The starting design is a nanobody that lays its CDR3 loop along a loop and adjoining strand of Protein NrdI from Rhizobium etli, with side chains reaching onto a neighbouring helix. Nothing here is measured in a laboratory: both the structures and the effects of edits are computed.

The target sequence is: MGLIVYYSSRSENTHRFVARLGLRAARIPASGADAFHIREPFVLVVPTYSSGDGKGAVPKQVIRCLNDAENRKHIRGVIAAGNSNFGETYGLAGDVISRKCQVPYLYRFELMGTEEDVANVKHGMERFWTREQL

The starting binder sequence is: EVQLVESGGGVVQPGGSLRLSCAASGFTFSIYHMYWYRQAAGIERELIASINSDGGTKYVDSVKGRFTISRDNSENTMYLQMNSLRAEDTGLYYCARNIYWFQPGPGKYLYWGQGTLVTVSS

The predicted pose of the binder on its target:
């Protein structure tokens, strides 16, 4: 179906979530030295960075990826990971990207997600890509 | 910016009718399920009707047969036709949308309108 593009920190929480989905995925490099080109429609899965005040919520690697207009034109939606211990700003990266890229905020989950989160996102991705193809 | 603006509330006698509207902006209206909630004084907001993006509808028992939810995707507007109104229908009526598109139904996380007041009294 469609592509998942994701970034995951050294904790690997987002990577573990994406791996459990079993869907086609591409990982944004941690280093800016490598070219990263996206040439097809994708859903972004992004961790939220924050101490709770919302500053720096979007990882720099994701910002760099989306600042390339040839990548940005292919984003179709965003899923955010967070930590509810950050309070009301957990998942804030999803809000930021949804607003700036004019795409729906599809789902929010904590850390590496529960089995329910995986099931919800699998089902949601299938439903979402069916509508995008039409 | 997601915006939901209700209108059409007012004062009506028992047995009367009102039609509420919810004008939506800041998102692709046609792909979202939409909801009407109501809130009587001193109680929590309660779901009363839902309409899926494909037009499928559901109602709580207390309004079934009297209220009709509908949508016009070309006008980005949801409606609630309320007939045979009763005193217990008095309250603030809110339209709502799930924040997260993947939510399977009305959830904890909703965008809300400001509400429109419906008063049913003689």

Numbering is sequential along each chain and follows no antibody scheme. In the binder's CDR3, Tyr100, Trp101 and Phe102 cover target residues Tyr105 to Arg108, the latter two side chains also meeting the helix around target Phe128. Binder Ile31 (CDR1) and Ser53 (CDR2) both reach target Arg131. Each trial makes one edit to the parent, the best design so far.

Trial 1, p.Ile99Lys in CDR3, is a predicted gain. Isoleucine only grazes target Tyr105, whereas lysine lies against it and forms a salt bridge with target Asp95. Binder Tyr109 also gains a hydrogen bond to target Arg108. A long chain with a positive tip probably suits this pairing of ring and acid, and the edit is kept.

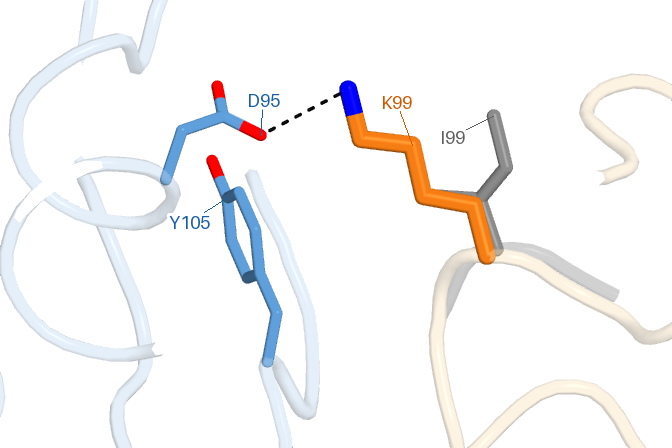
The p.Ile99Lys edit beside target Asp95 and Tyr105, with the old side chain gray, the new one orange and target residues blue. In every panel, a dashed line is a polar contact in that particular model; the discussion ignores those that don't recur across predictions.

In trial 2, p.Phe102Ile is predicted to be harmless. Phenylalanine sits among target Ile79, Leu106, Tyr107, Val121, Gly124, Met125 and Phe128. Isoleucine reaches only Leu106, Tyr107, Val121 and Gly124 but preserves the backbone hydrogen bond with Leu106, which may be enough. The parent retains phenylalanine.

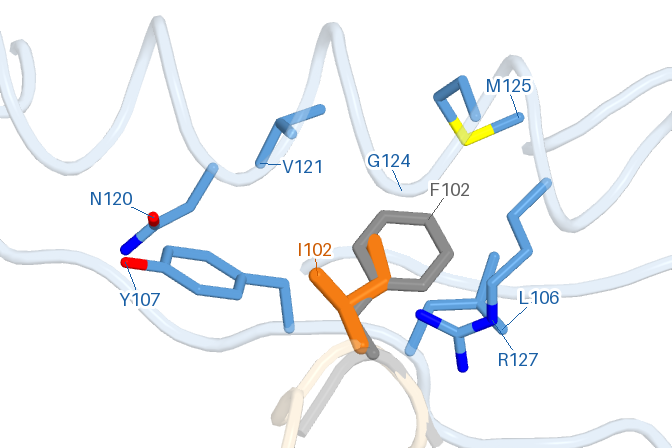
The p.Phe102Ile edit among target Leu106, Tyr107, Val121, Gly124 and Met125.

Trial 3 makes p.Trp101Tyr, a large predicted loss. Tryptophan rests against target Leu106, Arg127, Phe128 and Arg131. Tyrosine still pairs with the target backbone but leaves both arginines, while binder Phe102 loses contact with target Ile79 and Arg127. The edit thus seems to disturb its neighbour too.

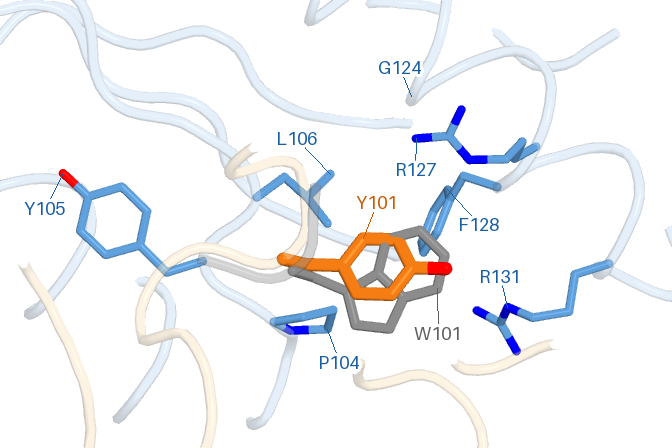
The p.Trp101Tyr edit with target Leu106, Arg127, Phe128 and Arg131.

The edit in trial 4, p.Ile31Val, is expected to hurt. In the parent, isoleucine brushes target Pro104 and Arg131; the shorter valine makes no lasting contact. Binder Phe102 also loses its backbone hydrogen bond to target Arg127, though these small changes explain the result only partly.

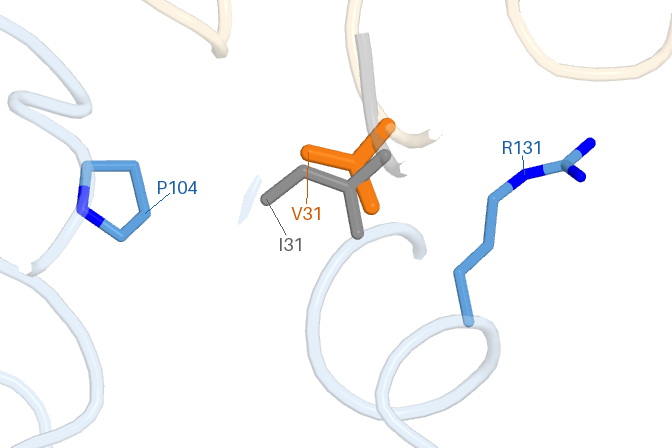
The p.Ile31Val edit near target Pro104 and Arg131.

Trial 5, p.Trp101Leu, leaves predicted binding about the same. Leucine gives up target Arg127 and Arg131 but holds Leu106 and Phe128 and adds target Pro104. Binder Phe102 loses target Ile79, Val121 and Arg127, while the binder's own Pro104 meets target Asn120. The changes may offset one another, and the parent stands.

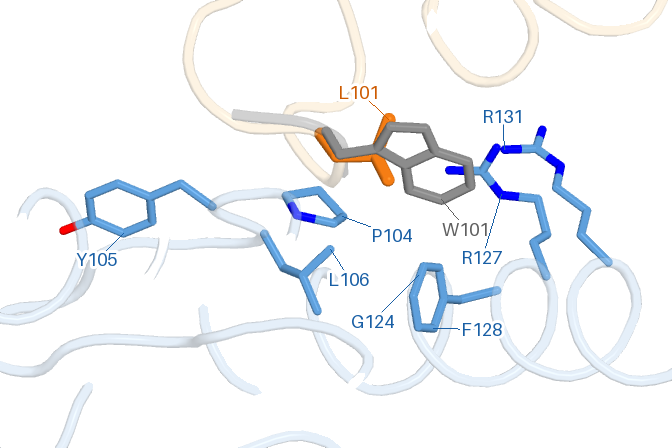
The p.Trp101Leu edit with target Pro104, Leu106, Arg127, Phe128 and Arg131.

With p.Pro104Thr in CDR3, trial 6 yields a binder predicted to bind more tightly. Proline has no stable partner on the target, and threonine only skims target Arg127, so contacts do not explain the gain. Removing proline's backbone constraint might let the loop settle better. Thr104 joins the parent.

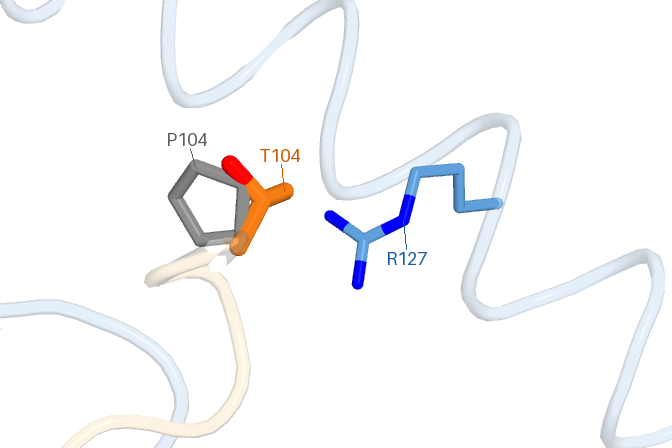
The binder's p.Pro104Thr edit beside target Arg127.

In trial 7, p.Tyr100Lys is expected to hurt greatly. Tyrosine lies across target Tyr105, Tyr107 and Arg108 and hydrogen bonds to the arginine. The lysine variant cannot be placed reliably, so repulsion from Arg108 is only a plausible explanation.

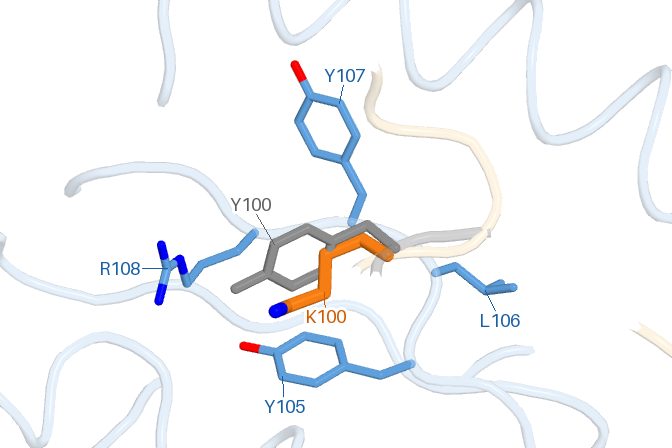
The p.Tyr100Lys edit with target Tyr105, Leu106, Tyr107 and Arg108.

Trial 8, p.Tyr100Glu, is predicted to be harmful. Glutamate contacts target Tyr105 through Arg108 and forms a salt bridge with the arginine, against which binder Tyr109 now packs. However, binder Lys99 comes close to that same positive charge. This repulsion and the missing ring may outweigh the new bridge.

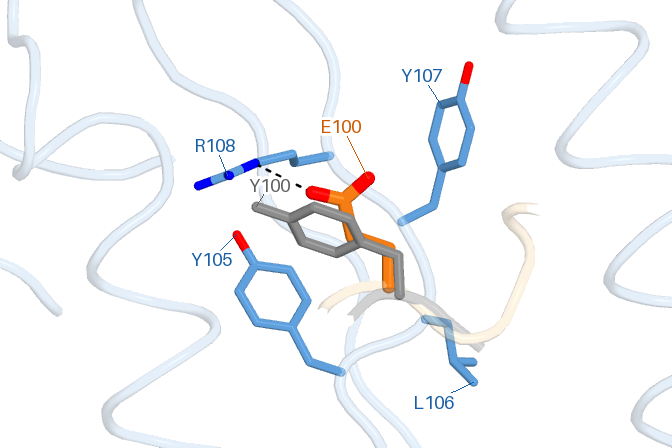
The p.Tyr100Glu edit with target Tyr105, Leu106, Tyr107 and Arg108.

Trial 9 introduces p.Ile31Tyr, and the variant is predicted to bind more weakly. Glancing contacts with target Pro104 and Arg131 give way to equally faint ones with Arg131 and Glu132. The larger ring apparently finds no useful surface.

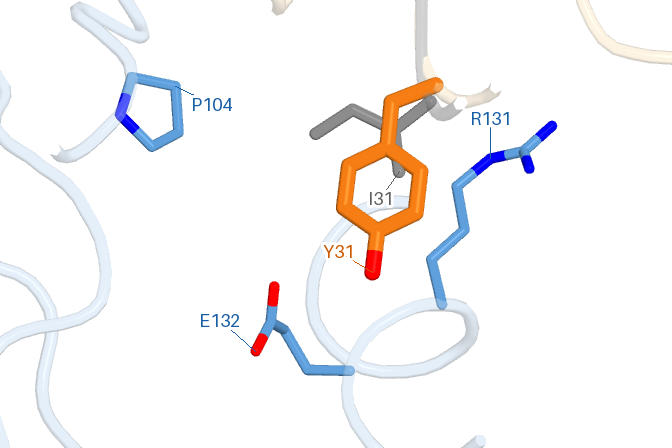
The p.Ile31Tyr edit near target Pro104, Arg131 and Glu132.

In trial 10, p.Tyr32Trp in CDR1 is expected to help. Tyrosine scarcely reaches target Pro104, whereas tryptophan packs against it. Aromatic faces pair well with proline rings, and the broader indole probably closes the gap. Trp32 is carried forward.

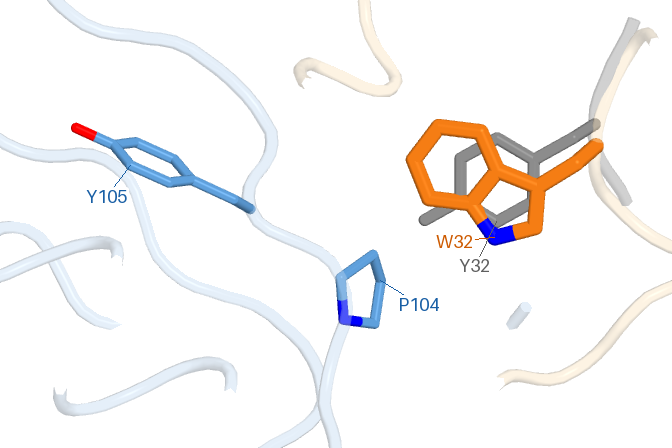
The p.Tyr32Trp edit beside target Pro104 and Tyr105.

Trial 11, p.Thr104Tyr, is a predicted loss. Tyrosine replaces a light touch on target Arg127 with packing against both His123 and Arg127. The contacts leave this result unexplained, showing that added contact need not improve a design.

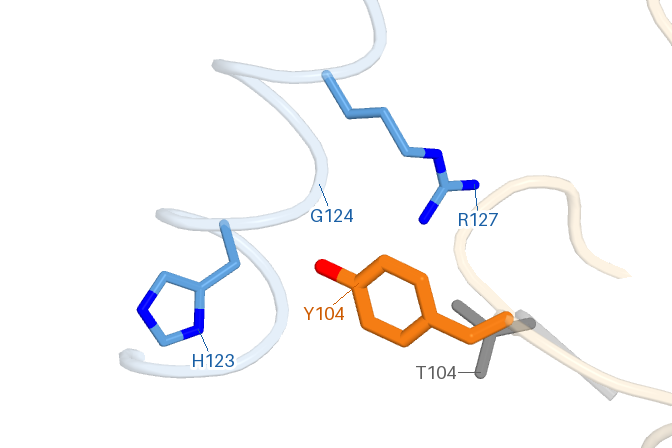
The p.Thr104Tyr edit with target His123, Gly124 and Arg127.

Trial 12 repeats p.Trp101Leu on the current parent, where it is predicted to be harmful. Leucine again trades target Arg127 and Arg131 for target Pro104, while binder Phe102 exchanges target Ile79 for Phe128. The parent has acquired Thr104 and Trp32 since trial 5, so tolerance of leucine seems to depend on its surroundings, though neither edit can be singled out.

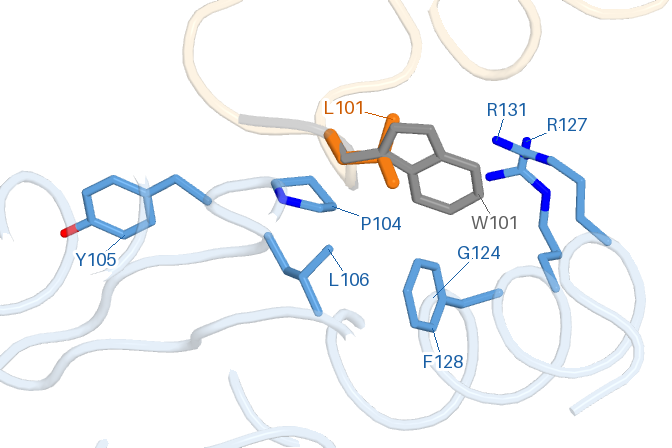
The p.Trp101Leu edit among target Pro104, Leu106, Arg127, Phe128 and Arg131.

With p.Trp101Phe, the binder of trial 13 is predicted to bind much more weakly. Phenylalanine retains the backbone pairing and most packing partners but misses target Arg131. Binder Tyr100 also loses target Tyr107, and binder Phe102 loses target Ile79. Tryptophan may seat the whole loop best, although the contacts do not show why leucine fares better than either smaller aromatic.

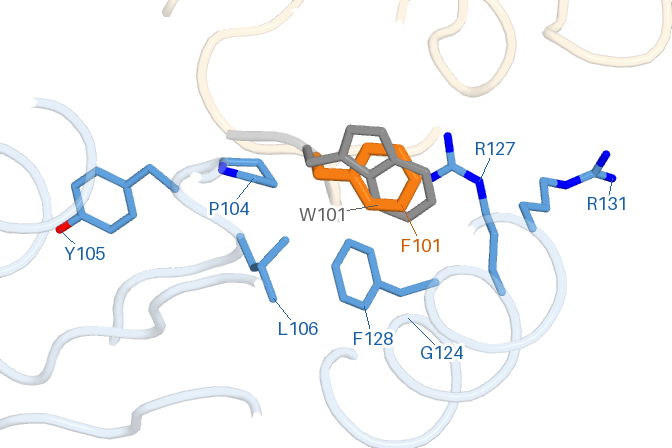
The p.Trp101Phe edit with target Leu106, Arg127, Phe128 and Arg131.

Trial 14 makes p.Trp32Ser, a large predicted loss. Serine lets go of target Pro104, and the interface rearranges: binder Lys99, Tyr100 and Trp101 lose packing with target Tyr105, Tyr107 and Arg127, respectively. New contacts from binder Ile31, Ser53 and Trp101 do not compensate, suggesting that a ring here helps position CDR3.

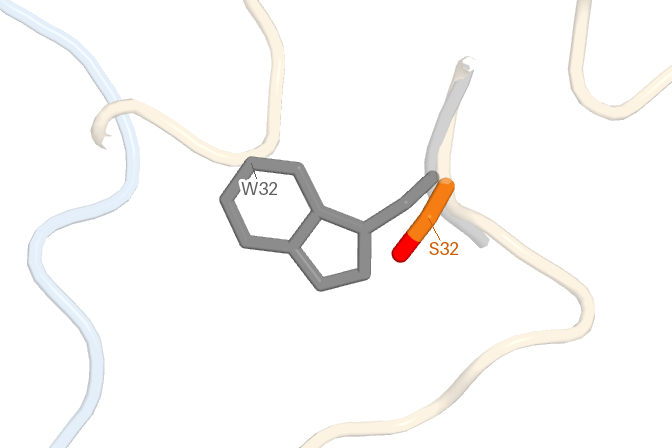
The p.Trp32Ser edit, with the old binder laid onto the new pose and no target residue near enough to draw.

In trial 15, p.Lys99Ile is expected to hurt. Restoring the starting residue removes the salt bridge with target Asp95 and leaves only marginal contact with target Tyr105, mirroring trial 1.

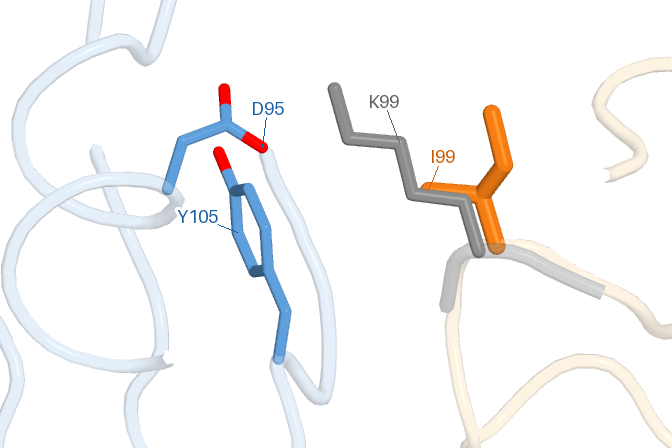
The p.Lys99Ile edit beside target Asp95 and Tyr105.

Trial 16, p.Ser53Phe, is predicted to be neutral. A hydrogen bond to target Arg131 becomes packing against the same residue. Arginine offers both polar groups and a flat face, so the exchange may be roughly even. The parent keeps serine.

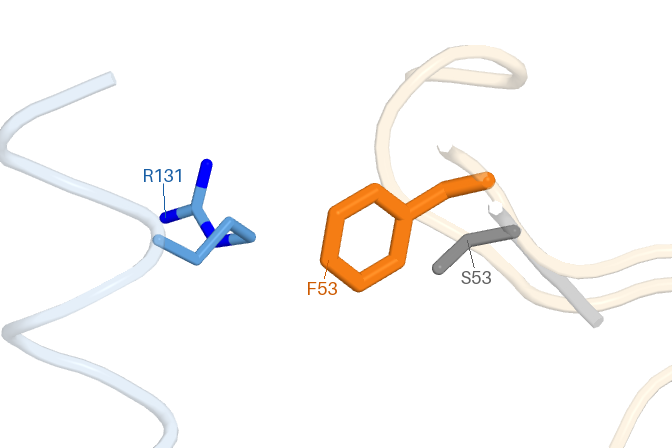
The p.Ser53Phe edit beside target Arg131.

The edit in trial 17, p.Lys99Gly, is predicted to be very harmful. Like isoleucine, glycine forfeits the bridge to target Asp95 and most contact with target Tyr105. Its greater cost may reflect a looser CDR3 backbone, since the contacts do not distinguish the two.

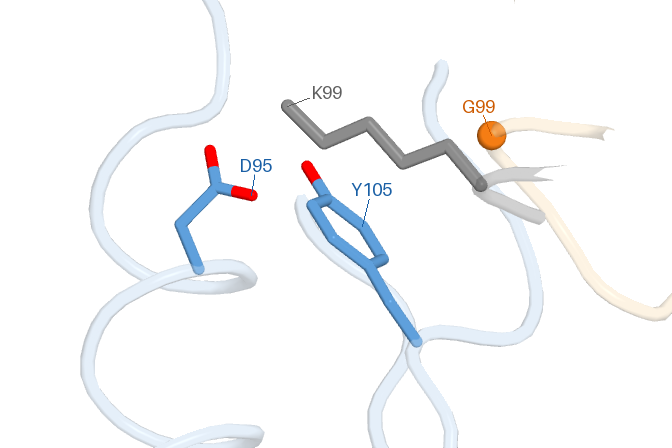
The p.Lys99Gly edit beside target Asp95 and Tyr105.

Trial 18, p.Tyr100Gln, gives a large predicted loss. Glutamine touches target Leu106 and Tyr107 but loses Tyr105 and Arg108, including the hydrogen bond. Glutamate keeps both partners and suffers less, which suggests that they matter.

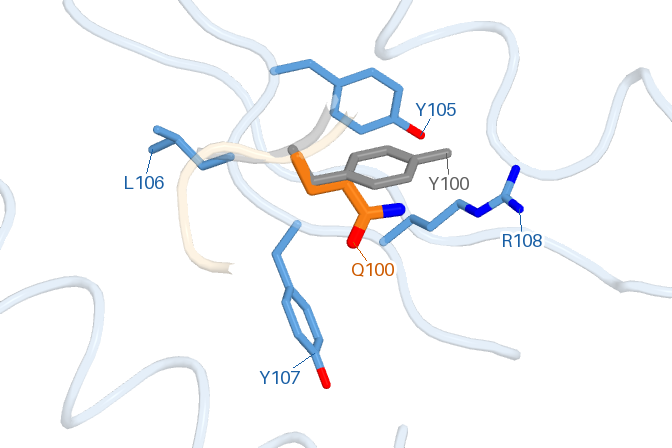
The p.Tyr100Gln edit with target Tyr105, Leu106, Tyr107 and Arg108.

The best design of the series is the parent established in trial 10, combining p.Ile99Lys, p.Pro104Thr and p.Tyr32Trp. It is predicted to bind far more tightly than the start, with a confidently modelled interface.

Its sequence is: EVQLVESGGGVVQPGGSLRLSCAASGFTFSIWHMYWYRQAAGIERELIASINSDGGTKYVDSVKGRFTISRDNSENTMYLQMNSLRAEDTGLYYCARNKYWFQTGPGKYLYWGQGTLVTVSS

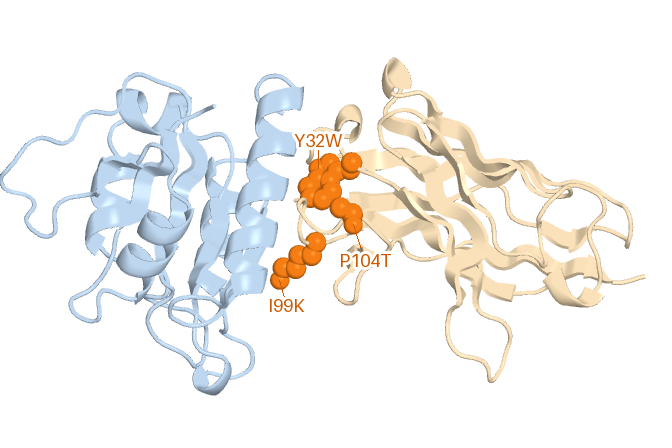
The whole final complex, with the target pale blue, the binder pale orange and side chains that differ from the start as orange spheres.

Against this target, the predictions favor a CDR3 that pairs its backbone with target Tyr105 and Leu106 and carries the interface on binder positions 99 to 102. They favor lysine at 99 facing target Asp95, tyrosine at 100 spanning target Tyr105 to Arg108, and tryptophan at 101 reaching the helix as far as target Arg131. Position 102 accepts either phenylalanine or isoleucine in the hydrophobic patch between strand and helix. Around this core, the preferred binder residues are tryptophan at 32 against target Pro104, isoleucine at 31 and threonine at 104, while 53 takes serine or phenylalanine. The predictions argue against removing the charge at 99, replacing the ring at 100 with a charged or polar chain, shrinking 32 or 101, and placing tyrosine at 31 or 104 merely for added bulk.